Designing an antibody Fv against a Citrobacter DUF1883 domain-containing protein

Target sequence: MSHIHSREHMDDGNVVTVQCSHQINVLLMDDSNYSSYKRGGRCTYYGGFYERFPANIAVPHSGFWNVVLALPAGHRANIRYSINVI

Starting antibody: VH: QVQLQESGPGLVKPSETLSVTCTVSGGYVIIRPSLYGWIRQPPGKGLEWIGSINNFFRANYNPSLKSRVTISVDTSKNQFSLKLSSVTAADTAVYYCARREDGSPGLVEFGGGEYLDHWGQGTLVTVSS VL: DIQMTQSPSTLSASVGDSVTITCRASQSISNYLAWYQQKPGKAPKLLIYKASSLESGVPSRFSGSGSGTEFTLTISSLQPDDFATYYCQQYVSKTSTFGQGTKLEIK

Predicted complex (target, then binder):
């Protein structure tokens, strides 16, 4: 499954801010849940499908976090995006 | 605050396609993690799960209905829809739309089924000659 | 496909009684089980999720237990409002299923 993926360390109180040219799923998950996501297994994440931007997701606690941008099933597009942690 | 309302044809002839639409009000249908489902109940009978669609627009269907059912979402109209083809009298039922509310800030569990905490009031569709 | 079997199909009881409704799964569903209440002419209402978690606004006389393949819904000190049909639902699988229902009738 193709998706945009960024992994970085984030601190409690940070906010992930995403801009995107297309409506898209914006997900935030820890490493173990990202591994499950990649396998198509049951996983836990923050966020969901966004129609308007910026999309803002509060970081739940300090650690490494994975940001995933994924188009709905069967959709393909050349998207422009940015992911910032503030 | 989120409300679901089914809109259906009332009466459908055998062999035709049954179509029911669920309109979401009091919020956006897709902005947060959610799963939308269709459930039916023949008069005097139990609940039968038809299928669901998630925030990735991935649908999952009851295997006994899978060849005849399509669920879709129209985010611009805040709606999701059910189509059931080649209907018979056995498809006469009250059709419910339902969803899992994402009311908790934080975690969303994905990758399996979901329980349903918001339901529409249902719409009866009768299949009759 | 995961089959859900409820027992009994019909249960008669009086106001003030405690009753137990059973739901069995054809294979393990861990704790991914929900219970619903449905009154005539109304949509189902969620009571319990994750086998034992009480939905907001549901009275504490409702409780759920179980894991794996066997689950129970217990209603203590029945009230007139509790006479309804009850359904279990497995949601472990992408393809969910309901039990056939248990009608709780006033004796």
């Amino acid at each position: 499954m193709s998706h945009i993926h960024s992994r970085e360390h984030m601190d409690d109180g940070n906010v992930v801010t995403v801009q995107c040219s297309h409506q898209i799923n914006v997900l935030l998950m820890d490493d173990s849940n990202y591994s499950s996501y990649k396998r198509g297994g049951r996983c836990t994440y923050y966020g969901g499908f966004y129609e308007r931007f910026p999309a803002n997701i509060a970081v739940p606690h300090s650690g490494f976090w994975n940001v995933v941008l994924a188009l709905p099933a069967g959709h393909r597009a050349n998207i422009r995006y940015s992911i910032n942690v503030i | 605050q989120v409300q679901l309302q089914e809109s259906g044809p009332g009466l459908v002839k055998p062999s035709e396609t049954l179509s029911v639409t669920c309109t979401v009000s009091g919020g956006y249908v897709i902005i947060r993690p959610s799963l939308y489902g269709w459930i039916r109940q023949p008069p005097g009978k139990g609940l039968e799960w038809i299928g669901s669609i998630n925030n990735f627009f991935r649908a999952n269907y009851n295997p006994s209905l899978k060849s005849r059912v399509t669920i879709s979402v129209d985010t611009s109209k805040n709606q999701f829809s059910l189509k059931l083809s080649s209907v018979t009298a056995a498809d006469t039922a009250v059709y419910y739309c339902a969803r899992r509310e994402d009311g908790s800030p934080g975690l969303v569990e994905f990758g399996g089924g979901e329980y349903l905490d918001h339901w529409g009031q249902g719409t009866l569709v009768t299949v009759s000659s | 496909d995961i089959q859900m079997t409820q027992s009994p199909s019909t249960l008669s009881a009086s106001v003030g009684d405690s009753v137990t409704i059973t739901c069995r799964a054809s294979q393990s569903i861990s704790n991914y089980l929900a219970w619903y209440q449905q009154k005539p002419g109304k949509a189902p209402k969620l009571l319990i999720y994750k086998a034992s978690s009480l939905e907001s606004g549901v009275p504490s006389r409702f409780s759920g237990s179980g894991s794996g393949t066997e689950f129970t819904l217990t209603i203590s000190s029945l009230q007139p409002d509790d006479f309804a049909t009850y359904y279990c639902q497995q949601y472990v699988s992408k393809t969910s299923t309901f039990g056939q229902g248990t009608k709780l009738e006033i004796k």

The site lies mainly on target strands and loops, and each chain is numbered sequentially, without an antibody scheme. In CDR-H3, heavy Val108 and Phe110 pair backbones with target Tyr45 and Cys43. Heavy CDR-H1 and CDR-H2 reach target Asn25, Tyr37, Phe49 and Pro72, while heavy Glu109 and the light chain meet target Arg42. All structures and binding effects here are predicted by computation, not measured.

1. Q: What does heavy p.Phe56Ile/p.Leu107Ala do? A: The variant ranks lower than the parent sequence, meaning the best design so far. Heavy Phe56 lay against target Asn25 and Tyr37, and heavy Leu107 against target Thr44 and Tyr46. Smaller side chains may cover these surfaces poorly, but no reliable pose emerges to confirm it.

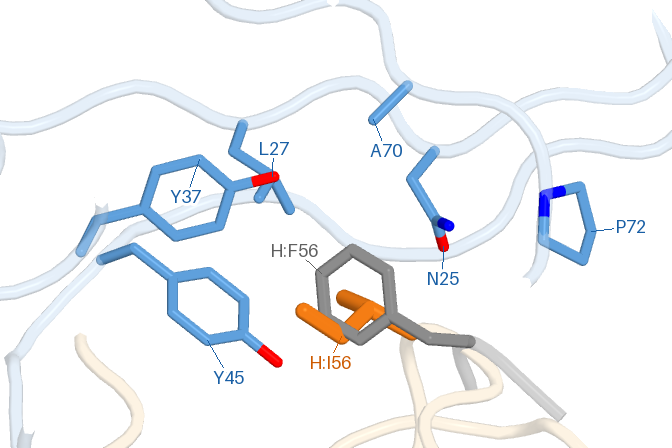
Heavy p.Phe56Ile near target Asn25 and Tyr37, with the old side chain gray, the new orange and target residues blue. Here and below, any dashes link polar atoms that lie close in one sampled model; the text follows the consensus of the predictions, so the two can differ.

2. Q: How does heavy p.Ile30Leu/p.Phe56Gln fare? A: It ranks lower. Heavy Ile30 rested on target Phe49, and leucine changes its branching, while glutamine replaces an aromatic ring with a polar amide. Either swap could disturb packing, though the variant cannot be placed confidently.

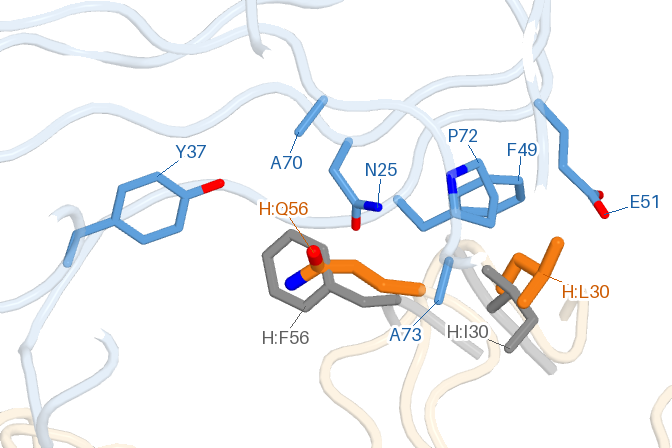
Heavy p.Ile30Leu/p.Phe56Gln laid onto the parent pose, near target Tyr37 and Phe49.

3. Q: What about heavy p.Pro105Ile/p.Gly106Val, in CDR-H3? A: This ranks higher and becomes the parent sequence. Heavy Ile105 grazes target Tyr46, where proline had no lasting contact, and heavy Val106 brushes target Tyr45 and Tyr46 just as glycine did. Such faint contacts hardly explain the gain.

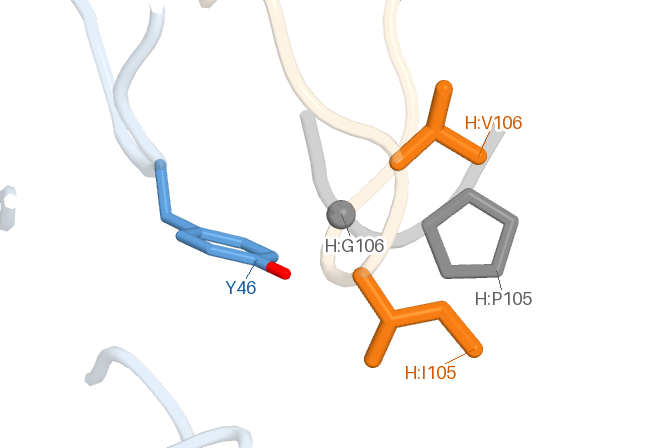
Heavy p.Pro105Ile/p.Gly106Val beside target Tyr46.

4. Q: Where does heavy p.Ser34Tyr/p.Asn60His/p.Val106Gly land? A: Lower than the parent sequence. Heavy position 34 loses a slight touch on target Tyr45, heavy 60 still has no stable partner, and heavy 106 keeps its marginal contacts. The cause remains unclear.

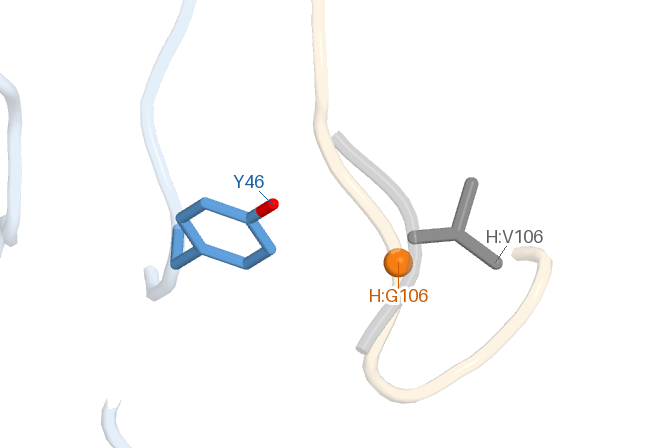
Heavy p.Val106Gly beside target Tyr46.

5. Q: What follows from heavy p.Pro33Ile with light p.Val92Tyr? A: The rank is about unchanged. Heavy Pro33 has no persistent contact in this parent sequence, and isoleucine only skims target Phe49. Light position 92 keeps its hydrogen bond to target Arg42, plausibly because that bond uses the antibody's backbone.

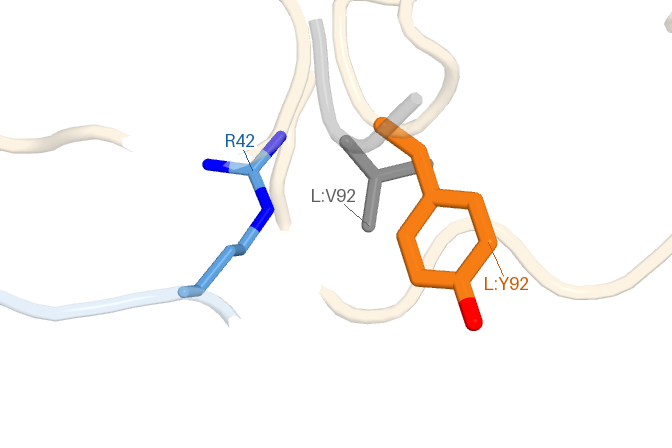
Light p.Val92Tyr beside target Arg42.

6. Q: How does heavy p.Ile30Tyr/p.Pro33Ile/p.Val106Gly compare? A: It ranks far higher and is carried forward. The pose shifts: heavy Ile33 now nestles against target Asn25 and Leu27, heavy Gly106 pairs backbones with target Gly47, and heavy Ile105 meets target Gly47 and Gly48. Meanwhile, heavy position 30 leaves target Phe49, and heavy Asn55 loses its hydrogen bonds to target Asn25 and Tyr45. The swaps at 33 and 106 appeared earlier in variants that gained nothing, so the benefit probably depends on the combination.

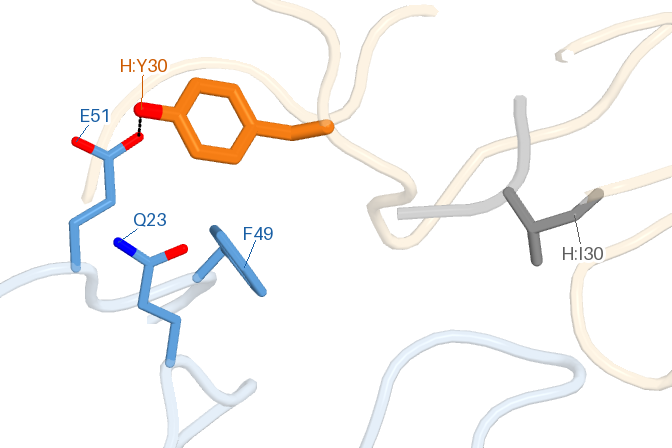
Heavy p.Ile30Tyr near target Gln23, Phe49 and Glu51, with the old binder laid onto the new pose.

7. Q: What happens with heavy p.Ile31Asp/p.Arg32Phe/p.Phe56Ala? A: The variant ranks far lower. Heavy Ile31 lay on target Pro72, heavy Arg32 met target Phe49 and formed a salt bridge with Glu51, and heavy Phe56 covered target Met1, Tyr37 and Gly40. Losing both nonpolar packing and a charge pair is a likely cause, but the new pose is uncertain.

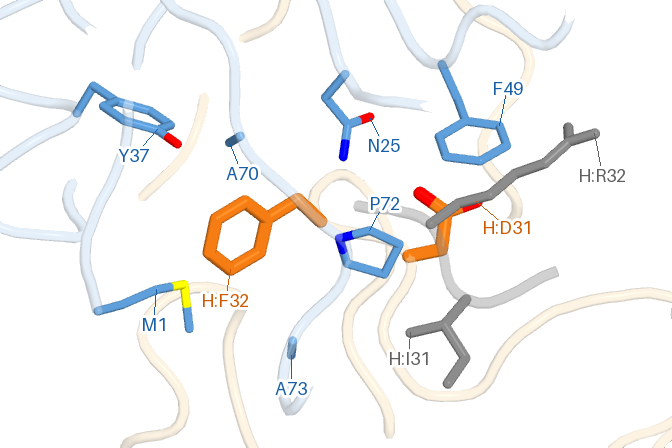
Heavy p.Ile31Asp/p.Arg32Phe laid onto the parent pose, near target Phe49 and Pro72.

8. Q: And heavy p.Ile31Leu/p.Asn55Phe? A: Ranking higher, it becomes the parent sequence. Heavy Asn55 only grazed target Ala73, whereas phenylalanine lies across target Ala70, Leu71 and Pro72, a nonpolar stretch suited to a ring. Heavy position 31 moves from target Pro72 to Phe49, and the backbones of heavy Leu31 and Ile33 gain hydrogen bonds to target Asn25. Either swap may contribute.

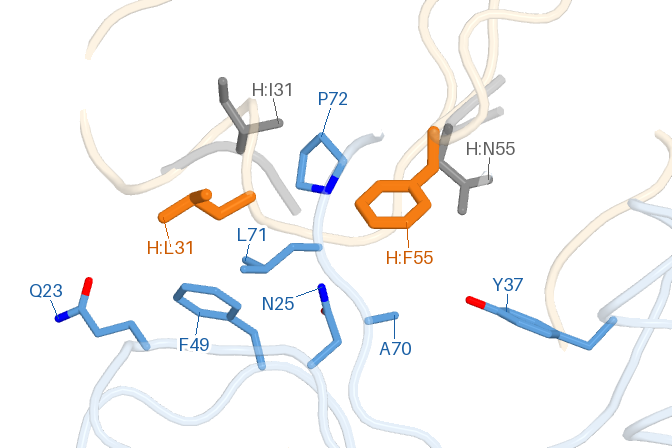
Heavy p.Ile31Leu/p.Asn55Phe among target Asn25, Phe49, Ala70, Leu71 and Pro72.

9. Q: What does heavy p.Asn60His do alongside heavy p.Phe55Asn? A: Together they rank lower. Heavy position 55 gives up the nonpolar stretch for a faint touch on target Ala73, heavy Ile33 loses its bond to target Asn25, and heavy Phe56 leaves target Tyr37. These losses may explain the drop, although heavy His60, still without stable contact, could matter indirectly.

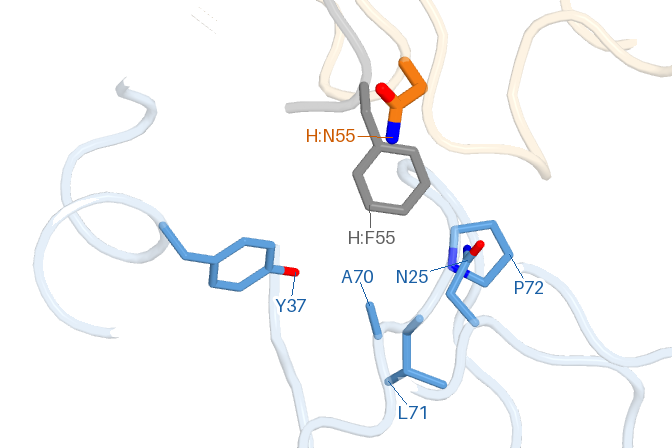
Heavy p.Phe55Asn near target Ala70, Leu71 and Pro72.

10. Q: How about heavy p.Tyr28Ser with light p.Val92Tyr? A: It ranks about level with the parent sequence. Serine abandons the packing of heavy Tyr28 against target Gln23, Phe49 and Glu51, while light position 92 retains its backbone bond to target Arg42. The heavy tyrosine may be dispensable despite its broad contact, unless the light swap compensates.

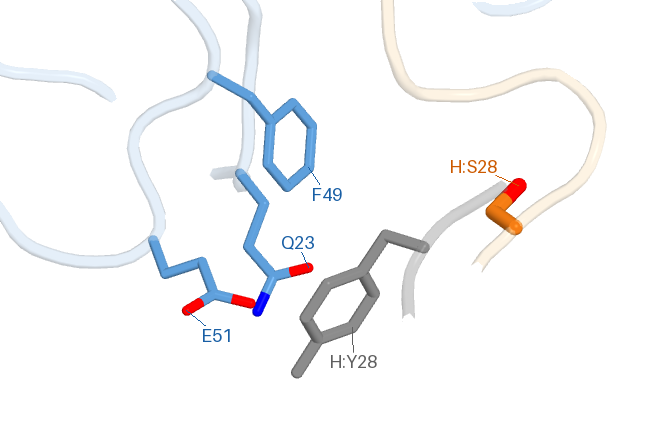
Heavy p.Tyr28Ser near target Gln23, Phe49 and Glu51.

11. Q: What comes of heavy p.Gly111Arg/p.Gly112Leu? A: A lower rank. The backbone of heavy Gly111 bonded to target Arg42, and arginine instead puts a positive charge beside that positive residue. Heavy Leu112 gains packing against target Gly41, but target Arg42 loses its bond to heavy Gly113 and its packing with heavy Glu109 and light Tyr32. Repulsion and a less pliable loop are both plausible causes.

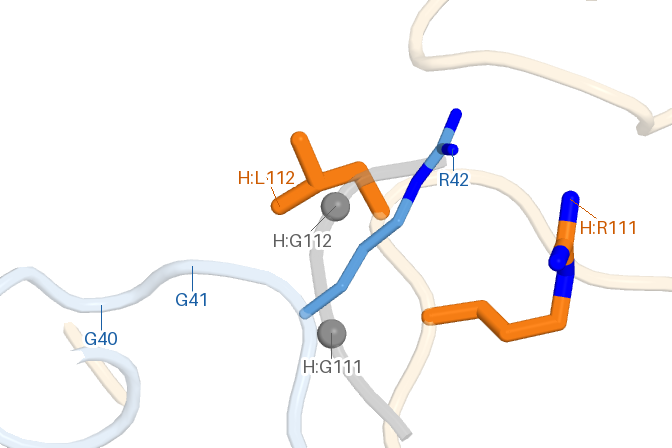
Heavy p.Gly111Arg/p.Gly112Leu beside target Gly40, Gly41 and Arg42.

12. Q: Where does heavy p.Phe55Asn/p.Phe57Gly with light p.Lys94Asn stand? A: It roughly ties, and the parent sequence stays. Heavy Asn55 leaves the nonpolar stretch but this time pairs backbones with target Met1, and the other swaps remove only glancing contacts. Heavy Gly112 gains a backbone bond to target Gly40 as heavy Gly111 loses its bond to target Arg42. The new bonds may offset the missing ring.

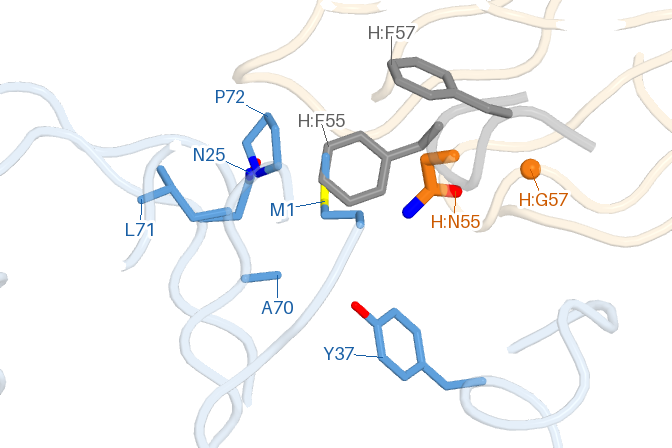
Heavy p.Phe55Asn/p.Phe57Gly near target Met1, Ala70 and Pro72.

13. Q: What is the effect of heavy p.Gly106Pro/p.Gly113Gln? A: This pair ranks far lower. Heavy Pro106 leans on target Tyr46 without glycine's backbone bond to target Gly47, perhaps because proline is rigid and lacks an amide hydrogen. Heavy Gln113 keeps the backbone bond to target Arg42, but heavy Gly111 loses its own, and heavy Ile105 leaves target Tyr50.

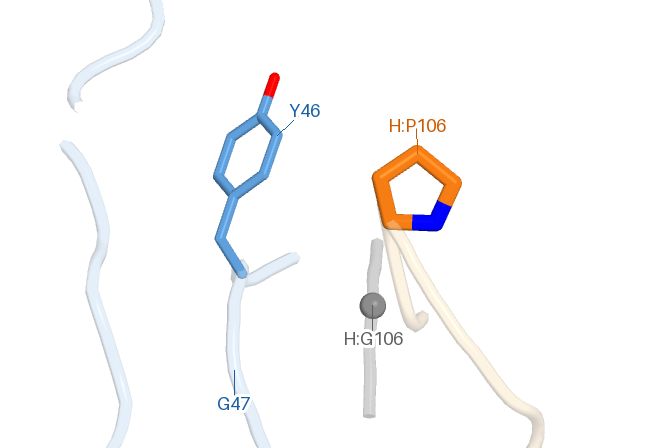
Heavy p.Gly106Pro beside target Tyr46 and Gly47.

14. Q: How does heavy p.Arg32Gly/p.Leu107Phe/p.Gly112Asp do? A: It ranks lower. Heavy Phe107 covers target Thr44 and Tyr46 as leucine did, and heavy position 112 remains peripheral. Heavy position 32 loses most of its contact with target Phe49, and the bonds from heavy Ile33 to target Asn25 and heavy Gly111 to target Arg42 disappear. These losses apparently outweigh a new salt bridge between heavy Glu114 and target Arg42.

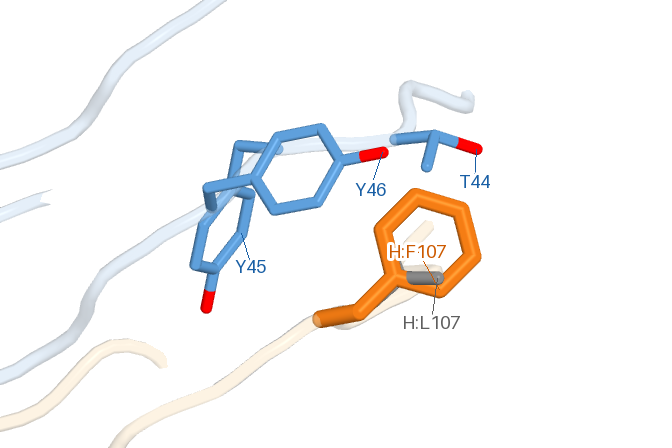
Heavy p.Leu107Phe beside target Thr44, Tyr45 and Tyr46.

15. Q: What about heavy p.Leu31Phe/p.Gly106Leu/p.Phe110Leu? A: The variant ranks far lower. In the parent sequence, these positions bond through their backbones to target Asn25, Gly47 and Cys43, respectively. Reshaping their side chains may disturb those close approaches, but without a dependable pose no single swap can be blamed.

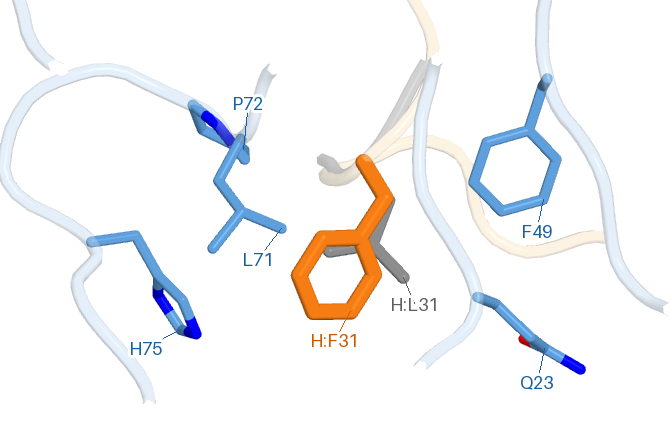
Heavy p.Leu31Phe near target Gln23, Phe49 and Pro72.

The best design is variant 8, which ranks far higher than the start and carries heavy p.Ile30Tyr/p.Ile31Leu/p.Pro33Ile/p.Asn55Phe/p.Pro105Ile.

Final antibody: VH: QVQLQESGPGLVKPSETLSVTCTVSGGYVYLRISLYGWIRQPPGKGLEWIGSINFFFRANYNPSLKSRVTISVDTSKNQFSLKLSSVTAADTAVYYCARREDGSIGLVEFGGGEYLDHWGQGTLVTVSS VL: DIQMTQSPSTLSASVGDSVTITCRASQSISNYLAWYQQKPGKAPKLLIYKASSLESGVPSRFSGSGSGTEFTLTISSLQPDDFATYYCQQYVSKTSTFGQGTKLEIK

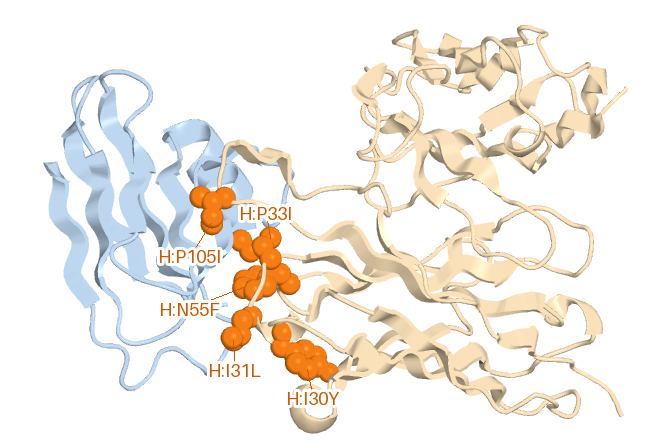
The final complex, with the target pale blue, the antibody pale orange and side chains that differ from the start as orange spheres.

What does this target want? The predictions favor a CDR-H3 that pairs backbones with target Cys43, Tyr45 and Gly47 through heavy Phe110, Val108 and Gly106, with nonpolar heavy Ile105 and Leu107 alongside. They favor surrounding target Arg42 with heavy Glu109, light Tyr32 and the backbones of heavy Gly111 and Gly113 and light positions 91 and 92.

Elsewhere, they favor aliphatic side chains at heavy 31 and 33, near target Phe49, Asn25 and Leu27, and aromatic rings at heavy 55 and 56, although asparagine at 55 holds level in one combination. Heavy 28 and light 92 appear tolerant. Judging from swaps tried only in groups, the predictions disfavor removing the heavy Phe56 ring or Arg32 side chain, placing proline or leucine at heavy 106, and adding positive charge beside target Arg42.